Mutations in a nanobody modelled against a Bacillus glutaredoxin domain-containing protein

The starting design was a 119-residue nanobody placed against a largely helical surface of its target, a glutaredoxin domain-containing protein from Bacillus. All structures and binding effects described here were predicted by computation, and none was measured in a laboratory.

Target sequence: MNLVMFKTVMCPKCAVISKFLRDQGVTFAVVDAEKQQKLVENFQIMSVPTTILLADDETEIARTTGVNPVELMELIHRLREGEMSNV

Starting nanobody sequence: QVQLQESGGGLVQSGGSLRLSCAASRNLSNVFYMGWYRQAPGNQRELVASIVDDRYTYYVDSVKGRFTISRDIAENTVYLQMNSLNPEDTAVYYCKGFWLEDDSLDDYWGKGTQVTVSS

The two are predicted to dock like this:
């Protein structure tokens, strides 16, 4: 599993998400929603930030939009359990 | 500026219990995230438990079922109830909080409280 955040260049709320994820020691990919329009269309991104938890086959497991601490922690928890429970 | 102050650490025998407190100088009703971390000698600081919005708690596997995080908004205090302690729980315990204001996320650490579990 991996975490991907869709953002734009000028996105204060994206900076909030990035700071929190880095503080939590979570590895995540960043996608520029203005440059990666194919990905934006594929995942139907309607706003930024949009943070998506992907399975190993790149299918979407869950997402959160904006700055929602509860939903963000759920994604982090699932990511950590996936990394720990892969015995 | 936010000040976090831990208390409730000390020496306890294996199998014992302690309750840690983290008093915040800022209103917890606006807090983004509160967490307890610990650092044993020679190790990196690690997450132990966290709480978001009173409803979502997280625990690392090594403490699940033994530790409980909670908060009291009226007292601006976050708690860590630690039961069935063993010597591997010996560490300095730190409180951490995030506050979000005007799209600025600010983080603060407490100074830490020592927990020592004797065999």
């Amino acid at each position: 599993m991996n975490l991907v955040m869709f953002k734009t260049v000028m996105c204060p709320k994206c900076a909030v998400i990035s700071k929190f994820l880095r503080d939590q020691g979570v590895t995540f990919a960043v996608v520029d929603a203005e440059k990666q329009q194919k990905l934006v269309e594929n995942f139907q991104i309607m706003s930024v930030p949009t943070t998506i938890l992907l399975a190993d086959d790149e299918t979407e497991i869950a997402r959160t939009t904006g700055v929602n601490p509860v939903e963000l922690m759920e994604l982090i928890h699932r990511l950590r359990e996936g990394e720990m429970s892969n015995v | 500026q936010v000040q976090l102050q831990e208390s409730g650490g000390g020496l306890v025998q294996s199998g014992g219990s302690l309750r840690l407190s983290c008093a915040a100088s800022r209103n917890l009703s606006n807090v983004f995230y509160m967490g307890w971390y610990r650092q044993a000698p020679g190790n990196q600081r690690e997450l132990v438990a966290s709480i978001v919005d009173d409803r979502y708690t997280y625990y690392v596997d090594s403490v699940k079922g033994r530790f409980t995080i909670s908060r009291d908004i009226a007292e601006n205090t976050v708690y860590l109830q630690m039961n069935s302690l063993n010597p591997e729980d010996t560490a300095v315990y730190y409180c951490k909080g995030f506050w979000l204001e005007d799209d600025s996320l600010d983080d603060y650490w407490g100074k830490g409280t020592q927990v020592t579990v004797s065999s």

Residues are numbered sequentially along each chain, without an antibody numbering scheme. The nanobody's CDR1 lay over the target's Phe20, CDR2 ran along the target helix bearing Val70, Met73 and Arg80, and CDR3 covered the target's Pro12 to Asp23, forming salt bridges there. Each variant was made from the best design so far, termed the parent sequence, and compared with it.

1. The first variant had alanine in place of Tyr58 in CDR2 and isoleucine in place of Leu105 in CDR3. The tyrosine had rested on the target's His77 and Arg80; the leucine had touched the target's Val16 and Phe20 and made a backbone hydrogen bond to Lys19. The result was a large predicted loss, with no reliable pose. Lost aromatic surface or the branching of isoleucine near the backbone could have been responsible.

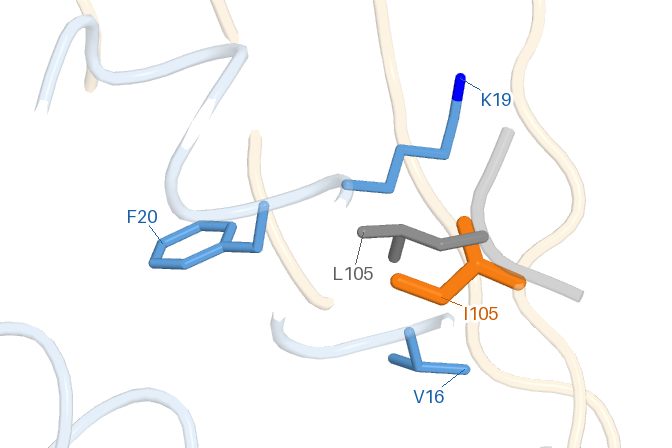
Isoleucine (orange) in place of Leu105 (gray), with the target's Val16, Lys19 and Phe20 in blue. In every panel, a dashed line is a polar contact in that particular model; a bond that most other predictions lack is treated as absent in the text.

2. Arginine was put in place of Tyr33 in CDR1, tyrosine in place of Leu105, and glutamate in place of Asp107 in CDR3. Tyr33 had touched the target's Phe20, Gln24 and Met73, hydrogen bonding to Gln24. Leu105 had covered the target's Val16 and Phe20, and Asp107 had paired with its Lys19. A large predicted loss followed, and the complex could not be modelled with confidence. Arginine may have suited the partly nonpolar site poorly, but its effect was not isolated.

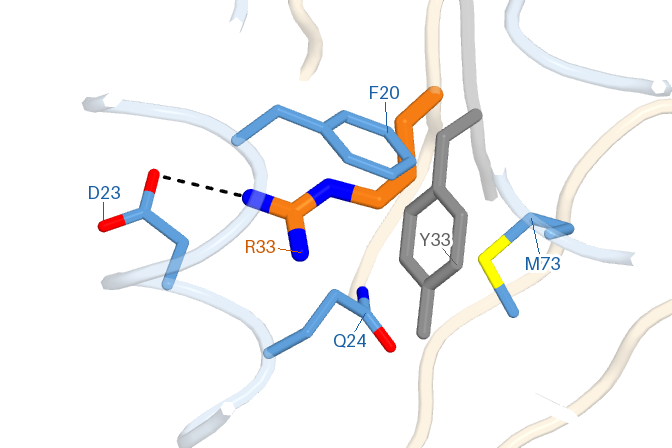
Arginine in place of Tyr33, with the target's Phe20, Asp23, Gln24 and Met73.

3. This variant combined leucine in place of Phe32 in CDR1, histidine in place of Tyr33, and leucine in place of Phe98 in CDR3. All the original rings had touched the target's Phe20, with Phe32 also reaching Val67 and Pro69. The predicted loss was large and the pose uncertain. Shrinking these side chains together probably left Phe20 poorly covered.

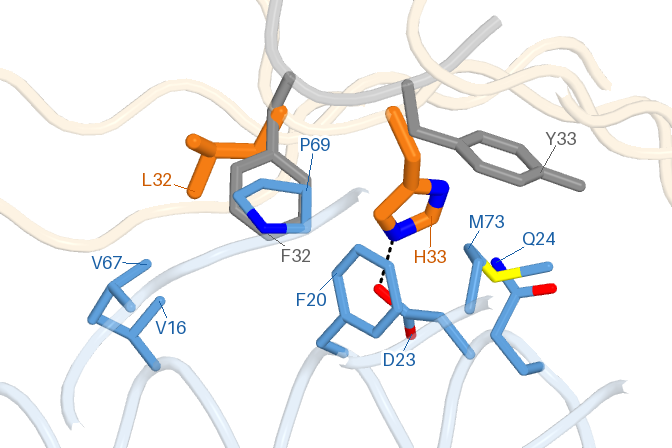
Histidine in place of Tyr33 and leucine in place of Phe32, with the target's Phe20, Gln24, Val67 and Pro69.

4. Lysine was introduced alone in place of Phe98, which had lain against the target's Phe20 and Asp23. It produced a large predicted loss, leaving no dependable pose. Although lysine might have paired with Asp23, a charge near the target's Phe20 and Lys19 was presumably too costly.

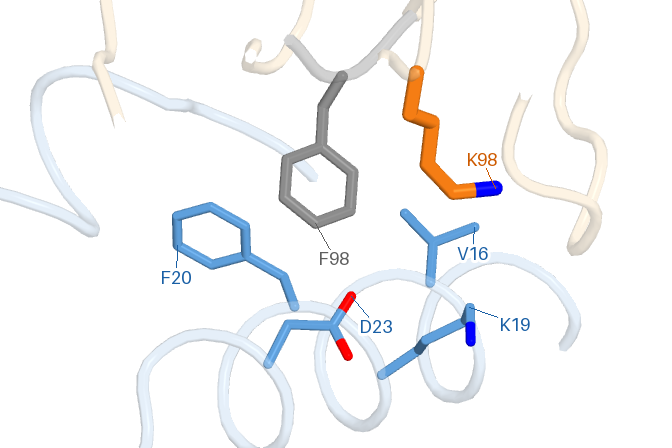
Lysine in place of Phe98, with the target's Val16, Lys19, Phe20 and Asp23.

5. Methionine in place of Phe98 altered the same contact with the target's Phe20 and Asp23. This gave a predicted gain and became the parent sequence. Methionine kept both partners, and the binder's Tyr56 picked up the target's Met73, while Tyr33 lost it and framework Tyr37 lost its hydrogen bond to the target's Gln24. A flexible, uncharged chain may have fitted better than either a rigid ring or lysine.

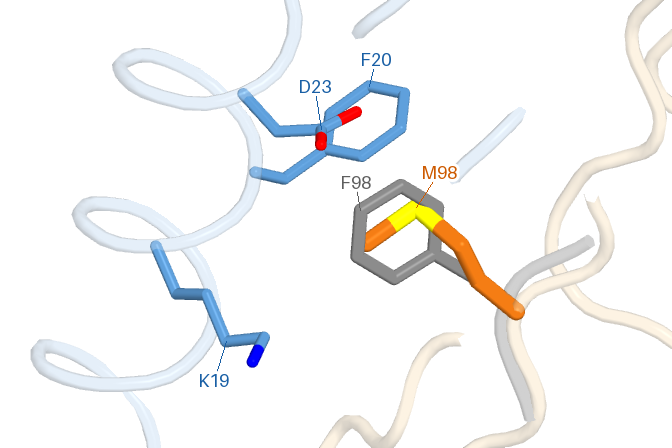
Methionine in place of Phe98, with the target's Lys19, Phe20 and Asp23.

6. The next variant carried histidine in place of Tyr56 in CDR2, asparagine in place of Tyr58, and alanine in place of Leu105. On the target, Tyr56 had touched Val70, Met73, Glu74 and His77; Tyr58, His77 and Arg80; and Leu105, Val16, Lys19 and Phe20. Together they brought a predicted gain and were carried forward. His56 hydrogen bonded to the target's Glu74, Asn58 bonded to its Arg80 and to the side chain and backbone of Gln24, and Ala105 rested on its Val16 and Lys19. The binder's Tyr33 also moved its hydrogen bond from Gln24 to Asp23. The new polar contacts plausibly helped, although no single mutation could be credited.

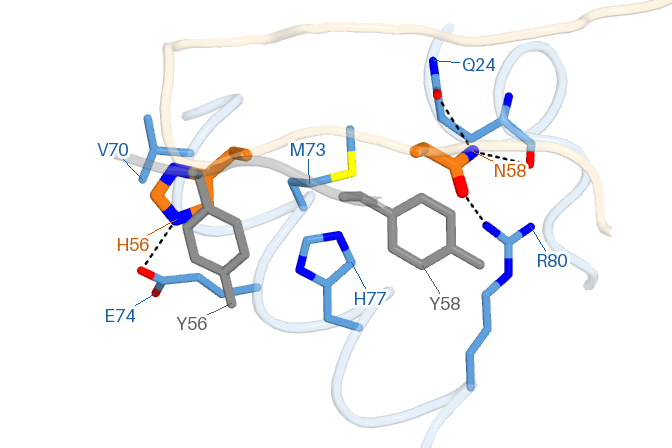
Histidine in place of Tyr56 and asparagine in place of Tyr58, with the target's Gln24, Met73, Glu74 and Arg80.

7. Valine in place of Tyr33 was paired with phenylalanine in place of Asp103 in CDR3. The tyrosine had touched the target's Phe20 and bonded to Asp23, whereas the aspartate had only grazed the target's Pro12. The outcome was a predicted loss. Val33 retained only Phe20, and Phe103 settled against Pro12, packing that perhaps failed to repay the missing hydrogen bond.

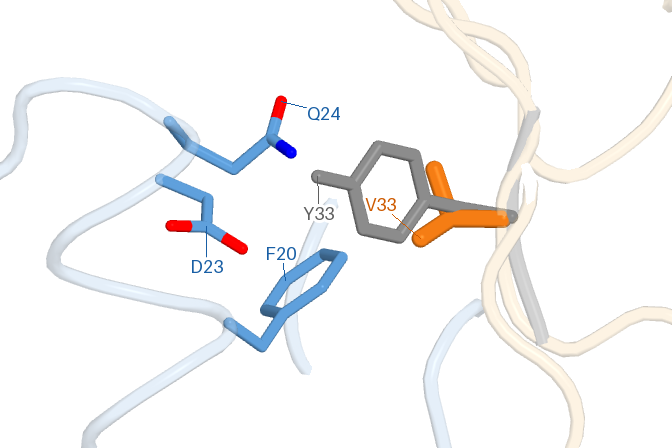
Valine in place of Tyr33, with the target's Phe20, Asp23 and Gln24.

8. Tryptophan was placed in the position of Phe32, and arginine in place of Ser50 in CDR2. Phe32 had sat among the target's Val16, Phe20, Val67 and Pro69, and Ser50 had hydrogen bonded to its Gln24. This pair caused a large predicted loss, without a credible pose. Both replacements were bulkier, so either could have crowded the interface.

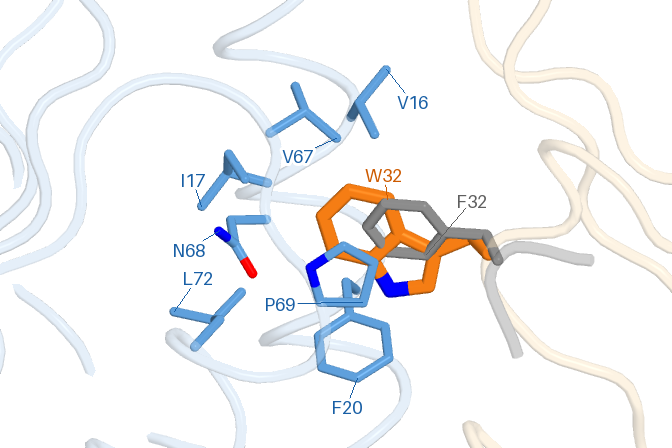
Tryptophan in place of Phe32, with the target's Val16, Phe20, Val67 and Pro69.

9. Leucine in place of Val52 lengthened a CDR2 side chain that had touched the target's Phe20, Pro69 and Val70. Modest as the mutation was, the predicted loss was large. Leu52 kept Phe20 and Pro69 but exchanged Val70 for Met73, while the binder's Leu100 gained the target's Val67 and Ala105 left its Lys19. These shifts suggested a tight site, though they did not fully explain the size of the loss.

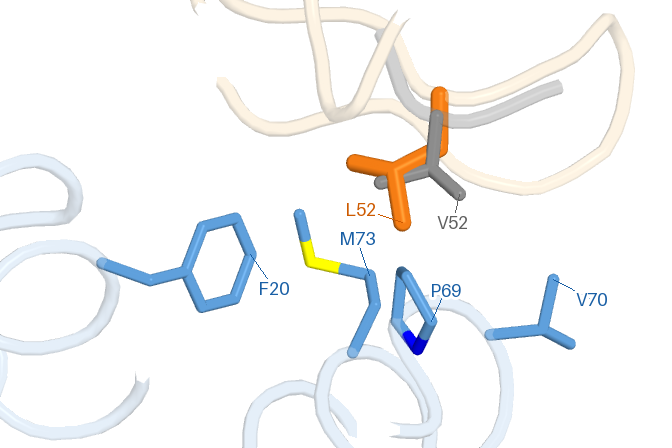
Leucine in place of Val52, with the target's Phe20, Pro69, Val70 and Met73.

10. Phenylalanine was tried in place of Asn58, which had bonded to the target's Gln24 and Arg80 and touched Met73. A predicted loss resulted. The ring lay against Met73 and Arg80 but could make no hydrogen bonds, implying that polar bonding was worth more here than added surface.

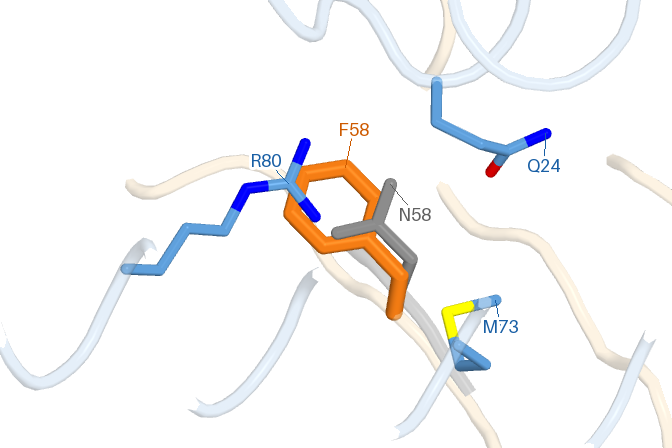
Phenylalanine in place of Asn58, with the target's Gln24, Met73 and Arg80.

11. Tyrosine in place of Phe32 added a hydroxyl to the ring nestled among the target's Val16, Phe20, Val67 and Pro69. That alone led to a large predicted loss, and no trustworthy pose emerged. The nonpolar pocket probably offered the hydroxyl neither room nor a partner.

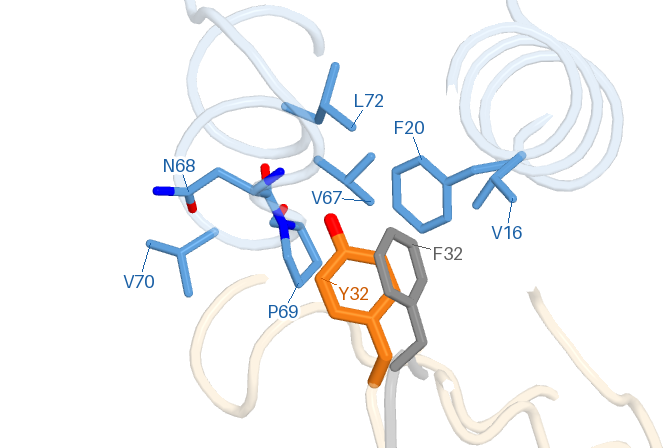
Tyrosine in place of Phe32, overlaid on the parent's pose, with the target's Val16, Phe20, Val67 and Pro69.

12. Isoleucine in place of Leu28 in CDR1 and glycine in place of Asp102 in CDR3 changed residues that had made no lasting contact with the target. The variant showed a predicted gain and became the parent sequence. Neither new residue engaged the target steadily, and the binder's Ala105 lost the target's Val16. The contacts did not explain the gain; an effect on loop shape was possible.

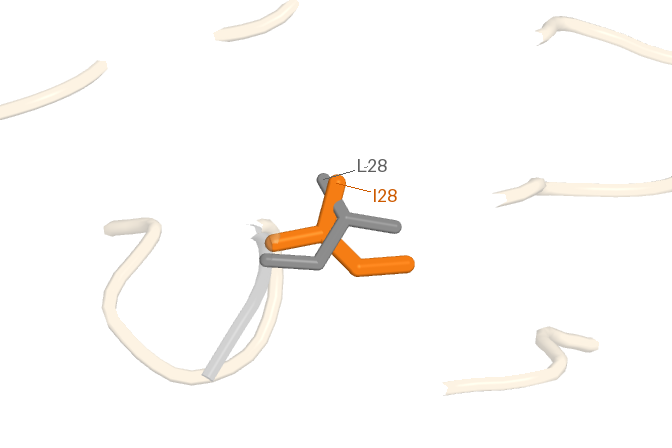
Isoleucine in place of Leu28, with no target residue near enough to be drawn.

13. Tryptophan in place of Asp53 in CDR2 accompanied serine in place of Asp107. Asp53 had brushed the target's Val70, and Asp107 had formed a salt bridge with its Lys19 while lying near the like-charged Asp23. The combination incurred a large predicted loss. Trp53 packed against Val70, but Ser107 scarcely reached Lys19, and the binder's His56 lost the target's Glu74. The broken polar pairings probably outweighed the new packing.

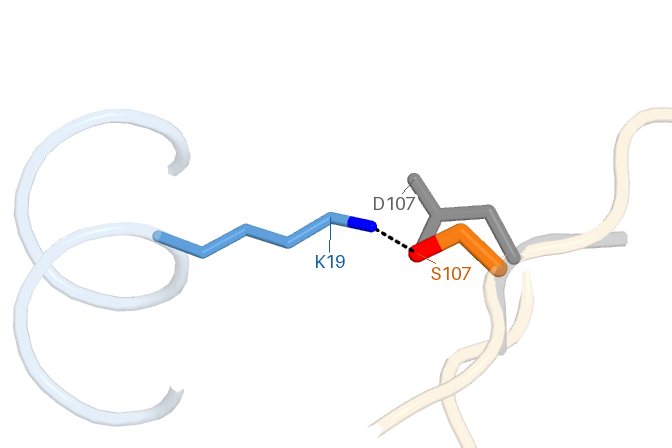
Serine in place of Asp107, with the target's Lys19.

14. This variant had aspartate in place of Phe32, glycine in place of Ser50, and leucine in place of Thr57 in CDR2. Phe32 had filled the target's nonpolar pocket, Ser50 had bonded to its Gln24, and the Thr57 backbone to its His77. There was a large predicted loss, and the pose was unresolved. Burying a charge in the pocket was a likely cause, though it was not tested separately.

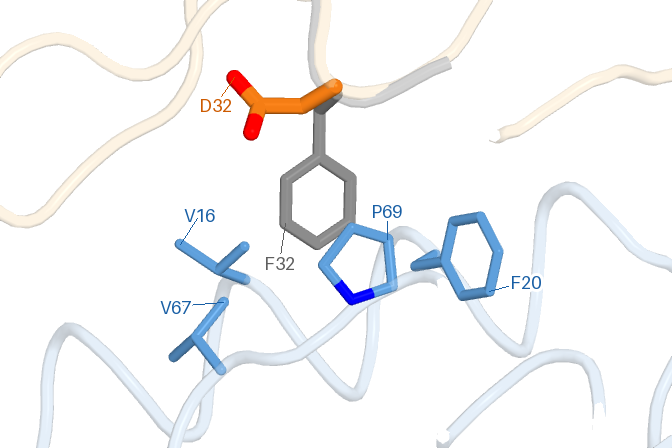
Aspartate in place of Phe32, overlaid on the parent's pose, with the target's Val16, Phe20, Val67 and Pro69.

15. Phenylalanine was introduced alone in place of Asp53, which had only skimmed the target's Val70. The predicted loss was large, with no convincing pose. So slight a contact could not account for this; the aspartate may have supported the CDR2 turn, or the ring may have obstructed docking.

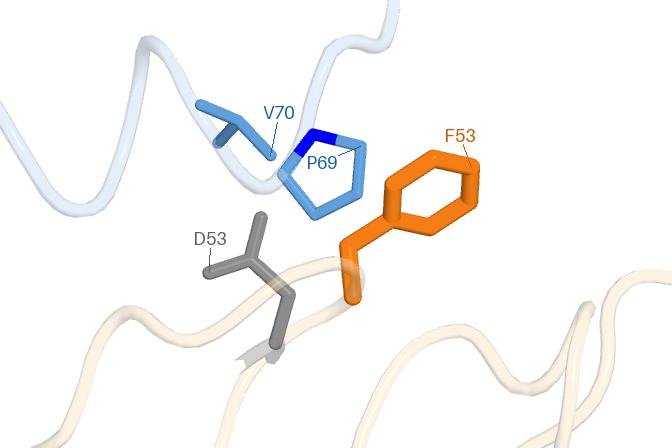
Phenylalanine in place of Asp53, overlaid on the parent's pose, with the target's Pro69 and Val70.

16. Tyrosine was put in place of both Val52 and Asp53, with serine in place of Thr57. On the target, Val52 had touched Phe20, Pro69 and Val70, Asp53 had grazed Val70, and the Thr57 backbone had bonded to His77. The variant suffered a large predicted loss and could not be placed reliably. This agreed with the earlier results of enlarging positions 52 and 53, without showing which mattered more.

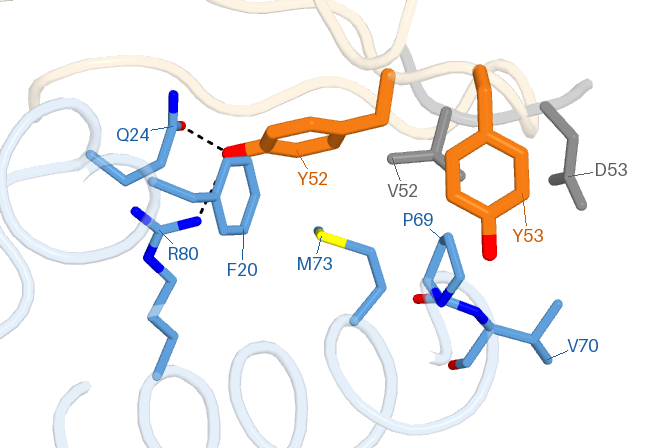
Tyrosine in place of Val52 and Asp53, with the target's Phe20, Pro69, Val70 and Met73.

The best design overall was variant 12, which differed from the start by Ile28, His56, Asn58, Met98, Gly102 and Ala105. It showed a large predicted gain over the starting design, and its interface was modelled with confidence.

Final nanobody sequence: QVQLQESGGGLVQSGGSLRLSCAASRNISNVFYMGWYRQAPGNQRELVASIVDDRHTNYVDSVKGRFTISRDIAENTVYLQMNSLNPEDTAVYYCKGMWLEGDSADDYWGKGTQVTVSS

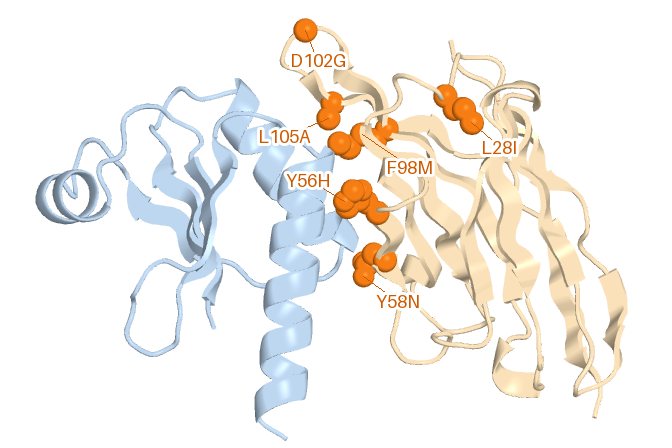
The final complex, with the target in pale blue, the binder in pale orange and side chains differing from the start as orange spheres.

The predictions favored close-fitting nonpolar residues on the target's patch of Val16, Phe20, Val67, Pro69 and Val70: phenylalanine at binder position 32 and valine at 52. At position 98, which finally rested on the target's Lys19, they favored flexible, uncharged methionine. Around this core, the preferred design matched the target's polar groups, with the binder's Tyr33 and Lys96 engaging Asp23, Ser50 and Asn58 engaging Gln24, Asn58 also reaching Arg80, His56 meeting Glu74, and Asp107 pairing with Lys19. Of these pairings, only those of Asn58 were tested by a single mutation. The predictions weighed against a hydroxyl or charge at position 32, lysine at 98, added bulk at 52 or 53, and exchanging the surrounding hydrogen bonds for nonpolar packing.